Side-chain swaps in a nanobody against a carboxypeptidase regulatory-like domain protein

The target was a carboxypeptidase regulatory-like domain-containing protein from Pseudomonadota, possibly just one domain of it. The site lay mostly on beta strands and nearby loops, and mixed hydrophobic, polar and charged side chains.

Target sequence: MTAGRRSLACGLAVIIGGLSTPALAHEPILKCVLLDPATVRCRGGYAEGETAQGERLEVIDHADRRLMAGKLGKDGTLTFVRPKGPYYVLFDVGPGHQAIVEHDEISLPRASDRARWVRK

The starting binder, a 117-residue nanobody: QLQLVESGGGLVQAGGSMRLSCAASGFIDNYVMGWHRQAPGKQRELVAKILYGNIYYDDSVKGRFTISRDNTKNTVYLQMNSLKVEDTAVYYCAADNTTNSDEPPYWGQGTQVTVSS

Folding the sequences together gives this model.
């Protein structure tokens, strides 16, 4: 009676641990554009549409040196000076939950999208 | 509200040097700071930008112009060497907040630089 119940109590602790299930689909999304030849603006977000305000972005060169890091602002954006050489932008919110934009993917926004990137 | 005031412009002979200053009314640490210029009848064009140790120069000024900032004085500089007649323009200081895109870009009133042959 008592021994079997203590084993079941350990199973209950495992059940409580199971309540710490993986976070709901918090997949990071990252998009970057050139505002001009010198200026990059990135916007981070989540697939569910949640704000990424306060989340960290890193700008990293191809030698894996961090060129800068910053926090996404109120509208989920970070603005920085374009590095001279190859780089990527990293939005990392945990193991297996990363978004990366390589420098050669970053170009001027399409005319239809410009208003979403340029200040009012 | 960040206010920017340029100074140091004037008349200079080709081959000469000039230093522009941009005094900000507040801390500039979190701003991409830059210089733009506008020649008569032309669109305003980017000259240089700086954020921390990251610097950009337009190809037309590379090797001749140097942008720098002194955060303790809230001031940005543009050192212009080997000046050419085509550098003649009104030079504007600009600031763009790195983390608050709701804040509009700020522009100074401009300072005239005239390069005579």
């Amino acid at each position: 009676m008592t021994a079997g119940r203590r084993s079941l109590a350990c199973g209950l602790a495992v059940i409580i641990g199971g309540l710490s299930t993986p976070a709901l689909a918090h997949e990071p999304i990252l998009k970057c554009v050139l505002l001009d030849p010198a200026t990059v603006r990135c916007r981070g977000g989540y697939a569910e549409g949640e704000t990424a305000q306060g989340e960290r972005l890193e700008v990293i060169d191809h030698a894996d040196r961090r060129l800068m890091a910053g926090k996404l602002g109120k509208d989920g954006t970070l603005t920085f000076v374009r590095p001279k050489g190859p780089y990527y932008v990293l939005f990392d919110v945990g193991p297996g939950h990363q978004a990366i934009v390589e420098h050669d993917e970053i170009s001027l926004p399409r005319a239809s999208d410009r208003a979403r990137w340029v200040r009012k | 509200q960040l206010q920017l005031v340029e100074s140091g412009g004037g008349l200079v002979q080709a081959g000469g040097s000039m230093r522009l200053s941009c005094a900000a009314s507040g801390f500039i640490d979190n701003y991409v700071m830059g210089w733009h210029r506008q020649a008569p009848g032309k669109q305003r064009e980017l000259v240089a930008k700086i954020l921390y140790g990251n610097i950009y120069y337009d190809d037309s000024v590379k090797g001749r112009f140097t942008i720098s900032r002194d955060n303790t004085k809230n001031t940005v500089y543009l050192q212009m060497n080997s000046l050419k007649v085509e550098d003649t323009a009104v030079y504007y200081c600009a600031a763009d907040n790195t983390t608050n895109s709701d804040e509009p870009p700020y522009w100074g009133q401009g300072t005239q630089v005239t390069v005579s042959s």

All structures and binding effects here were computed, and none was measured. Residues are numbered sequentially along each chain, not by an antibody scheme. Each trial made one or more swaps in the best binder so far, which I call the template.

Trial 1 was P105->D in CDR3, where the proline only grazed target R119. Predicted engagement of the target was greatly reduced, and the variant could not be placed with confidence. So slight a contact does not explain the loss, though proline's rigid ring may have helped shape the loop.

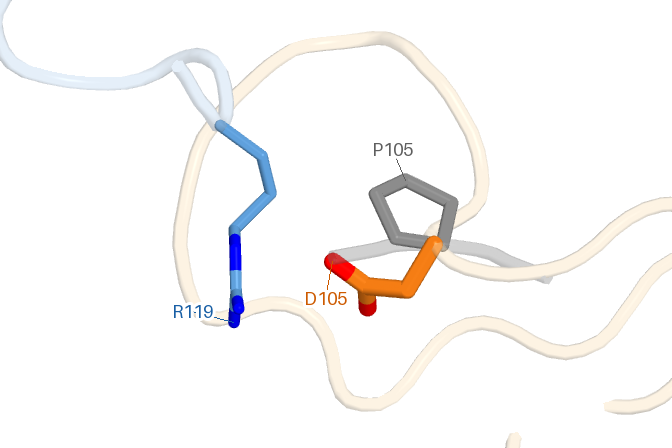
P105->D laid onto the template's pose near target R119, with the old side chain gray, the new one orange and the target blue. Only one of the repeated predictions is pictured each time, with dashes for its possible hydrogen bonds; only those that persist from model to model count as bonds in the text.

Trial 2, N100->D/E103->Q, changed two CDR3 residues that each had a backbone hydrogen bond to target R119. Per the model, recognition stayed about the same, and the template was kept. D100 had no lasting contact and Q103 only brushed R119, suggesting that those bonds were dispensable.

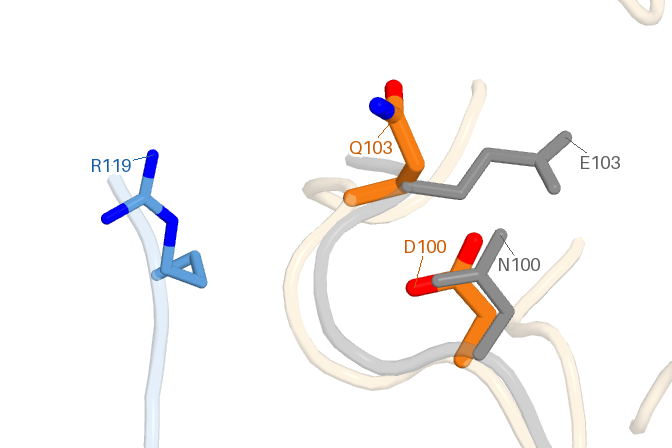
N100->D/E103->Q beside target R119.

Trial 3 was N100->V/S101->K. Both old residues made backbone hydrogen bonds to target R119, and S101 also lay against it and hydrogen-bonded to target D75 and T77. Modelled binding was far weaker than the template's, with no reliable pose. Lysine may have been too long for the serine's space, but the valine could also have been responsible.

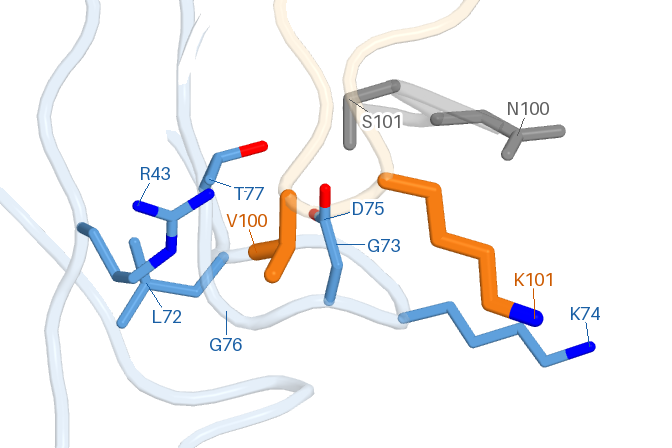
N100->V/S101->K laid onto the template's pose, near target R43, K74, D75 and T77.

Trial 4 was V32->L/P104->Q. In CDR1, V32 rested on target T79, while P104 in CDR3 skimmed target R119. Once these swaps were made, the predicted interaction was undermined. L32 only grazed target T39, T79 and V81, and Q104 did likewise with R119 and K120. Leucine perhaps fitted less neatly, or losing proline loosened the loop.

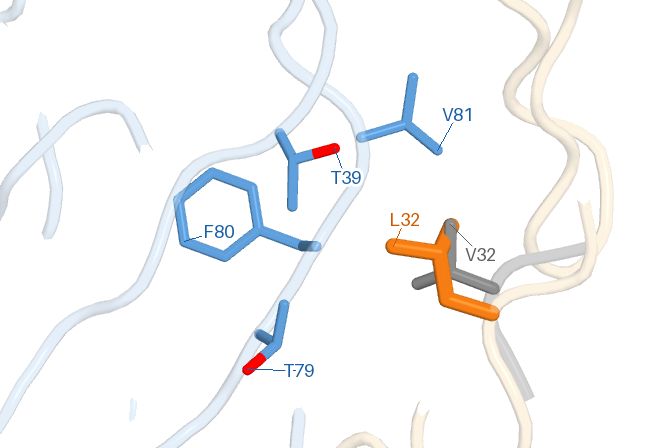
V32->L with target T39, T79, F80 and V81.

Trial 5, L51->I, altered a CDR2 leucine that sat against target F80 and V81. Predicted binding fell sharply, and no convincing complex emerged. The two side chains are equal in size and similarly hydrophobic, so shape was the likely cause: isoleucine branches nearer the backbone.

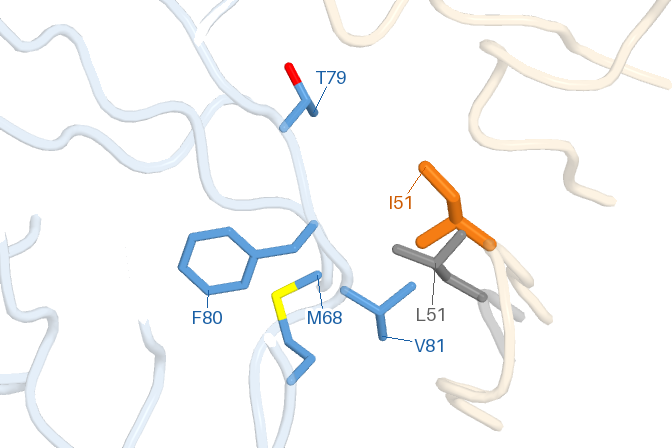
L51->I with target M68, T79, F80 and V81.

Trial 6 was G53->E, at a CDR2 glycine with no persistent target contact. The computed consequence for complex formation was a gain, and E53 joined the template. The glutamate made no steady contact either, so the contacts leave this unexplained. A less flexible loop or longer-range electrostatics might have contributed.

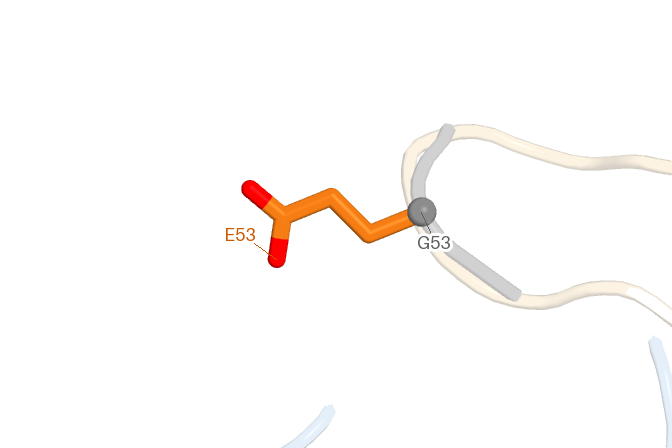
G53->E, with no target residue near enough to draw.

Trial 7 was I50->K/L51->I. I50 lightly touched target V81, and L51 leaned on target F80 and V81. Modelled engagement was much reduced relative to the template, with no dependable pose. The isoleucine swap had already done this alone, so little could be learned about the lysine.

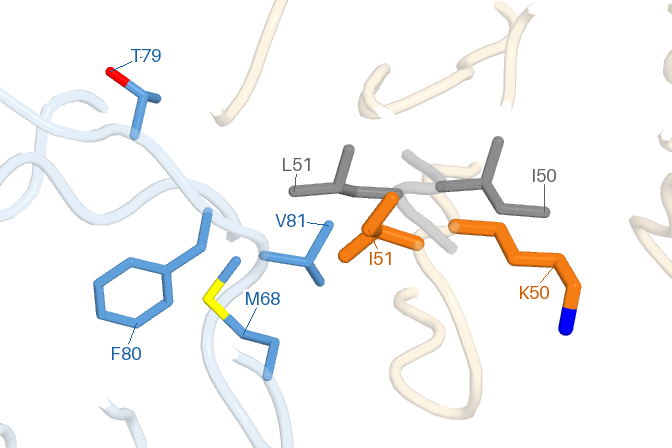
I50->K/L51->I with target M68, T79, F80 and V81.

Trial 8 was V32->I/T99->Y. V32 lay on target T79, and T99 in CDR3 brushed target K71, G73, K74, T77 and L78. Per the model, the pair impaired recognition. Yet I32 packed against target T79, F80 and V81, Y99 against M68, G70 and L78, and binder L51 reached target M68. The added contacts do not explain the loss, although fitting larger side chains may have strained the loops.

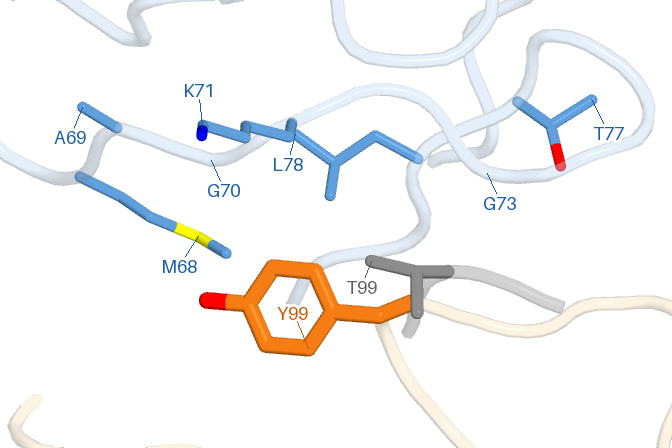
T99->Y among target residues including M68, G70, K71 and L78.

Trial 9 was N54->F/N97->S. N54 in CDR2 rested on target V81, and N97 in CDR3 just reached target T79. Predicted binding was stronger than the template's, and both swaps were carried forward. F54 covered target L67, M68 and V81, while S97 made a backbone hydrogen bond to target R119. Binder V32 picked up target V81, and binder S101 settled against D75, giving up its packing with R41 and its earlier hydrogen bonds to D75 and T77. An aromatic ring on a hydrophobic patch is a plausible explanation, but neither swap was tested alone.

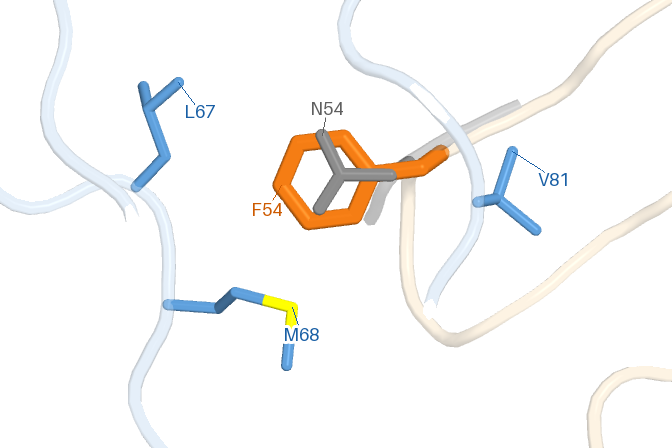
N54->F with target L67, M68 and V81.

Trial 10, Y56->V, replaced a CDR2 tyrosine lying against target P37 and A38. The modelled interaction was severely undermined, and the binder found no trustworthy placement. Aromatic rings stack well on proline, and valine was probably too short to reach that target loop.

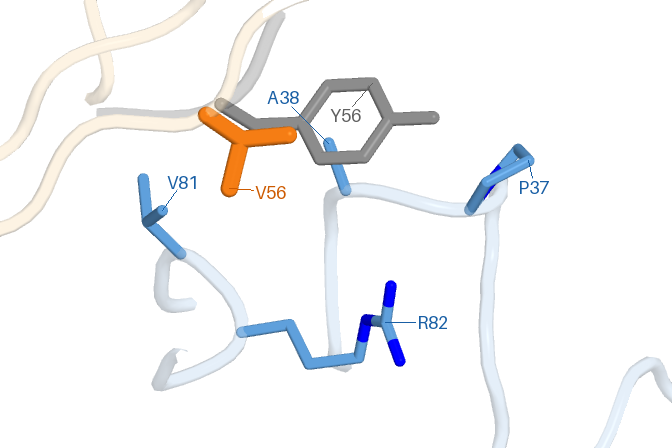
Y56->V with target P37, A38, V81 and R82.

Trial 11 was I55->K/T99->R. I55 in CDR2 grazed target V81 and K84, and T99 loosely touched target R119 and several residues from K71 to L78. Expected binding fell steeply. K55 kept the same faint contacts, and R99 lay along target K71 and hydrogen-bonded to its backbone. However, binder V32 lost its packing with target V81, as did F54 with M68. Positive charges near target lysines may have unsettled the fit.

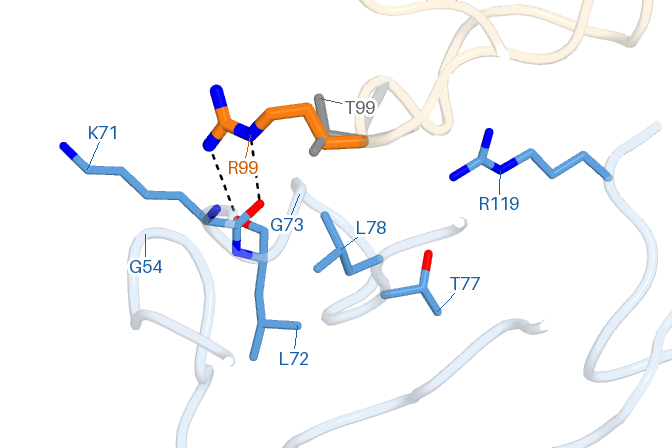
T99->R among target residues including K71, G73, L78 and R119.

Trial 12, D102->R, reversed a CDR3 charge that in this template formed a salt bridge with target K74. The predicted result for complex formation was a large loss. R102 lay against target D75 but also near the positive R119, which lost its salt bridge to binder D96 and its hydrogen bond to binder S97. Trading attraction for repulsion probably outweighed the contacts binder S101 regained with target R41 and D75.

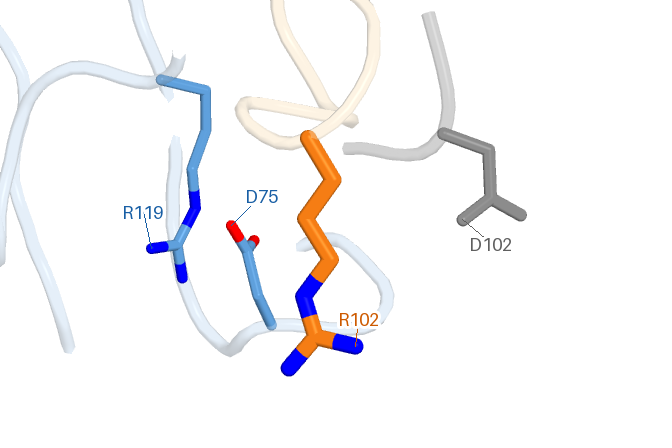
D102->R with target D75 and R119, the old binder laid onto the new pose.

Trial 13 was D96->L/S101->A in CDR3. D96 formed salt bridges with target R41 and R119, while S101 sat against target D75 and hydrogen-bonded to its backbone. Computed engagement improved, and this became the template. L96 only brushed target L35, T39, R41 and T79, while A101 rested on R41 and made a backbone hydrogen bond to D75. Binder S97 gained a backbone bond to target R41, and binder T99 settled on G73. Meanwhile binder V32 lost its packing, and binder D102 came near the like-charged D75. The salt bridges may not have repaid the cost of stripping water from aspartate, or alanine may have let the loop seat better.

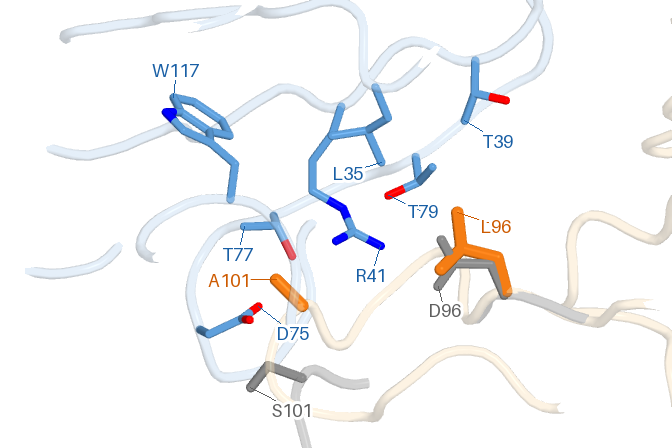
D96->L/S101->A near target L35, T39, R41, D75 and T79, the old binder laid onto the new pose.

Trial 14 was V32->A/S97->G. By now V32 only skimmed target T79 and V81, and S97 had its backbone hydrogen bond to target R41. The model indicated poorer recognition. A32 had no lasting contact, whereas G97 kept the bond. Either the valine's light touch still mattered or glycine may have made CDR3 too flexible, though other causes were possible.

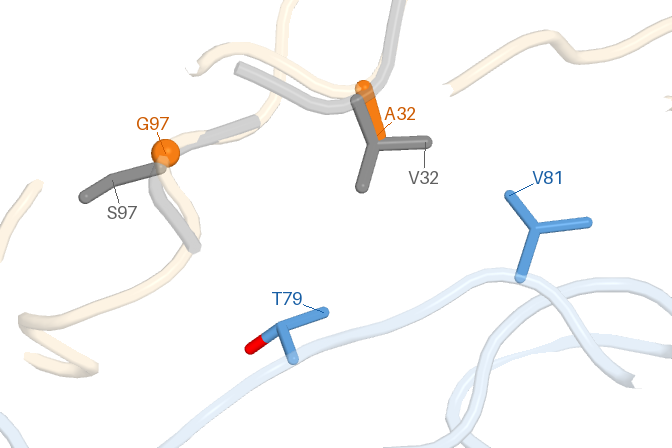
V32->A/S97->G with target T79 and V81.

Trial 15 was L96->D/T98->F. L96 lightly touched target L35, T39, R41 and T79, and T98 was hydrogen-bonded backbone to backbone with T79. Predicted binding was far weaker, and no pose could be trusted. Earlier templates had docked with D96, which casts suspicion on the bulky phenylalanine, although restoring aspartate may have cost something too.

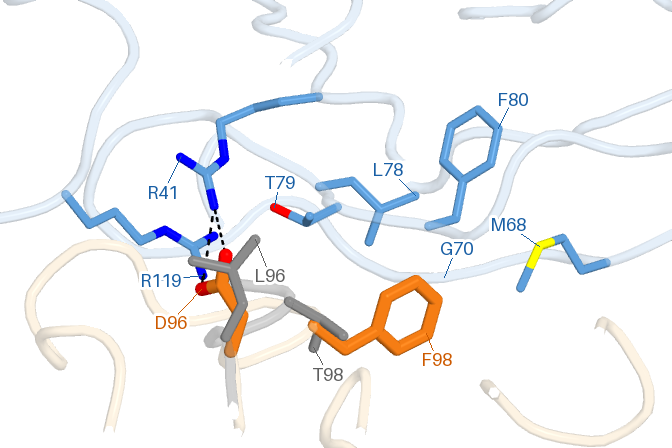
L96->D/T98->F near target R41, M68, L78, T79 and R119.

Trial 16 was E53->L/T98->Q. E53 grazed target L67, and T98 held its backbone pairing with target T79. The modelled interaction was roughly preserved, and the template stayed unchanged. L53 made no stable contact, while Q98 kept the pairing, added a hydrogen bond to T79 and lay against target L78 and T79. This suggested that a flexible side chain could fit at 98, and that a charge at 53 was not essential.

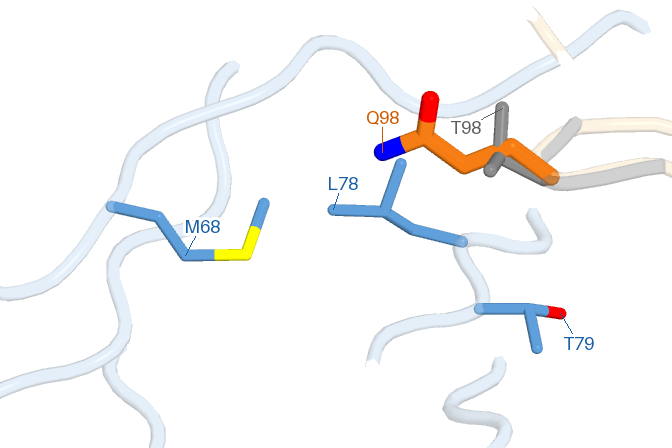
T98->Q with target M68, L78 and T79.

Trial 17 was I50->L/A101->S. I50 brushed target V81, while A101 rested on target R41 and had a backbone hydrogen bond to D75. With these in place, predicted binding fell. L50 touched V81 just as lightly, and S101 kept the alanine's contacts and added a hydrogen bond to D75. The contacts offer no clear reason, but burying a hydroxyl or reshaping the base of CDR2 could have carried a cost.

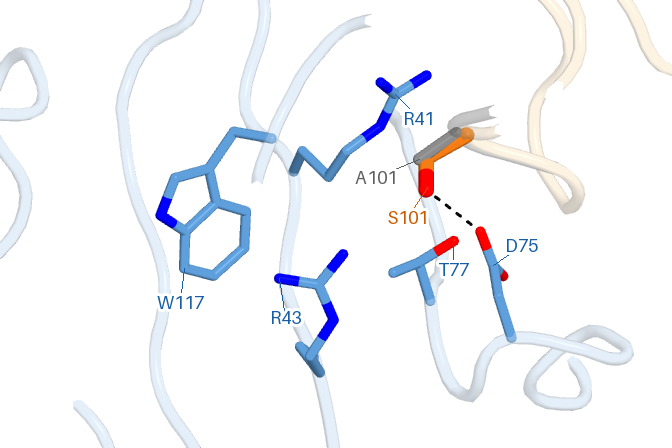
A101->S with target R41, R43, D75, T77 and W117.

The best design was the template from trial 13, carrying G53->E/N54->F/D96->L/N97->S/S101->A. It was predicted to bind far better than the starting nanobody, with a confidently modelled interface.

Final sequence: QLQLVESGGGLVQAGGSMRLSCAASGFIDNYVMGWHRQAPGKQRELVAKILYEFIYYDDSVKGRFTISRDNTKNTVYLQMNSLKVEDTAVYYCAALSTTNADEPPYWGQGTQVTVSS

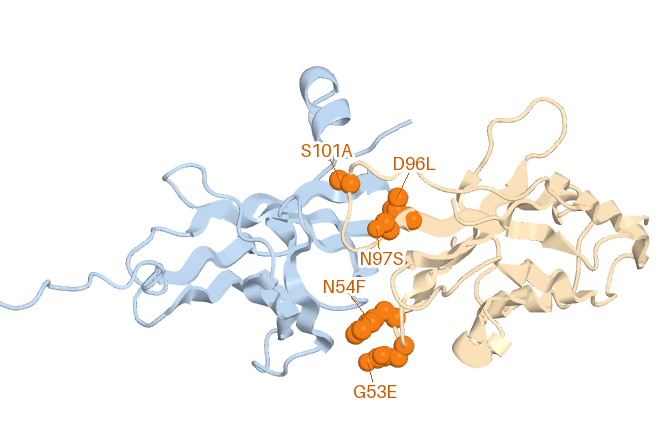
The whole final complex, with the target pale blue, the binder pale orange and the side chains that differ from the start as orange spheres.

Taken together, the predictions favored a CDR2 with well-fitted hydrophobic and aromatic side chains: leucine at 51 on target F80 and V81, tyrosine at 56 on target P37 and A38, and phenylalanine at 54 over target L67, M68 and V81. Binder K49, never varied, supplied a salt bridge to target D36 and a hydrogen bond to T39. Position 53 did better with glutamate than glycine, despite making little contact.

In CDR3, they favored backbone hydrogen bonds, from binder S97 to target R41, from T98 or Q98 to target T79, and from A101 to target D75, along with leucine at 96 and a compact threonine at 99. These preferences, like that for F54, came from paired swaps and are less certain individually.

The clearest things to avoid, by prediction, were isoleucine at binder position 51, valine at 56, arginine at 102 and aspartate in place of P105. Every variant that introduced lysine or arginine, or replaced V32, also fared worse. Extra contacts alone were a poor guide to what the predictions favored.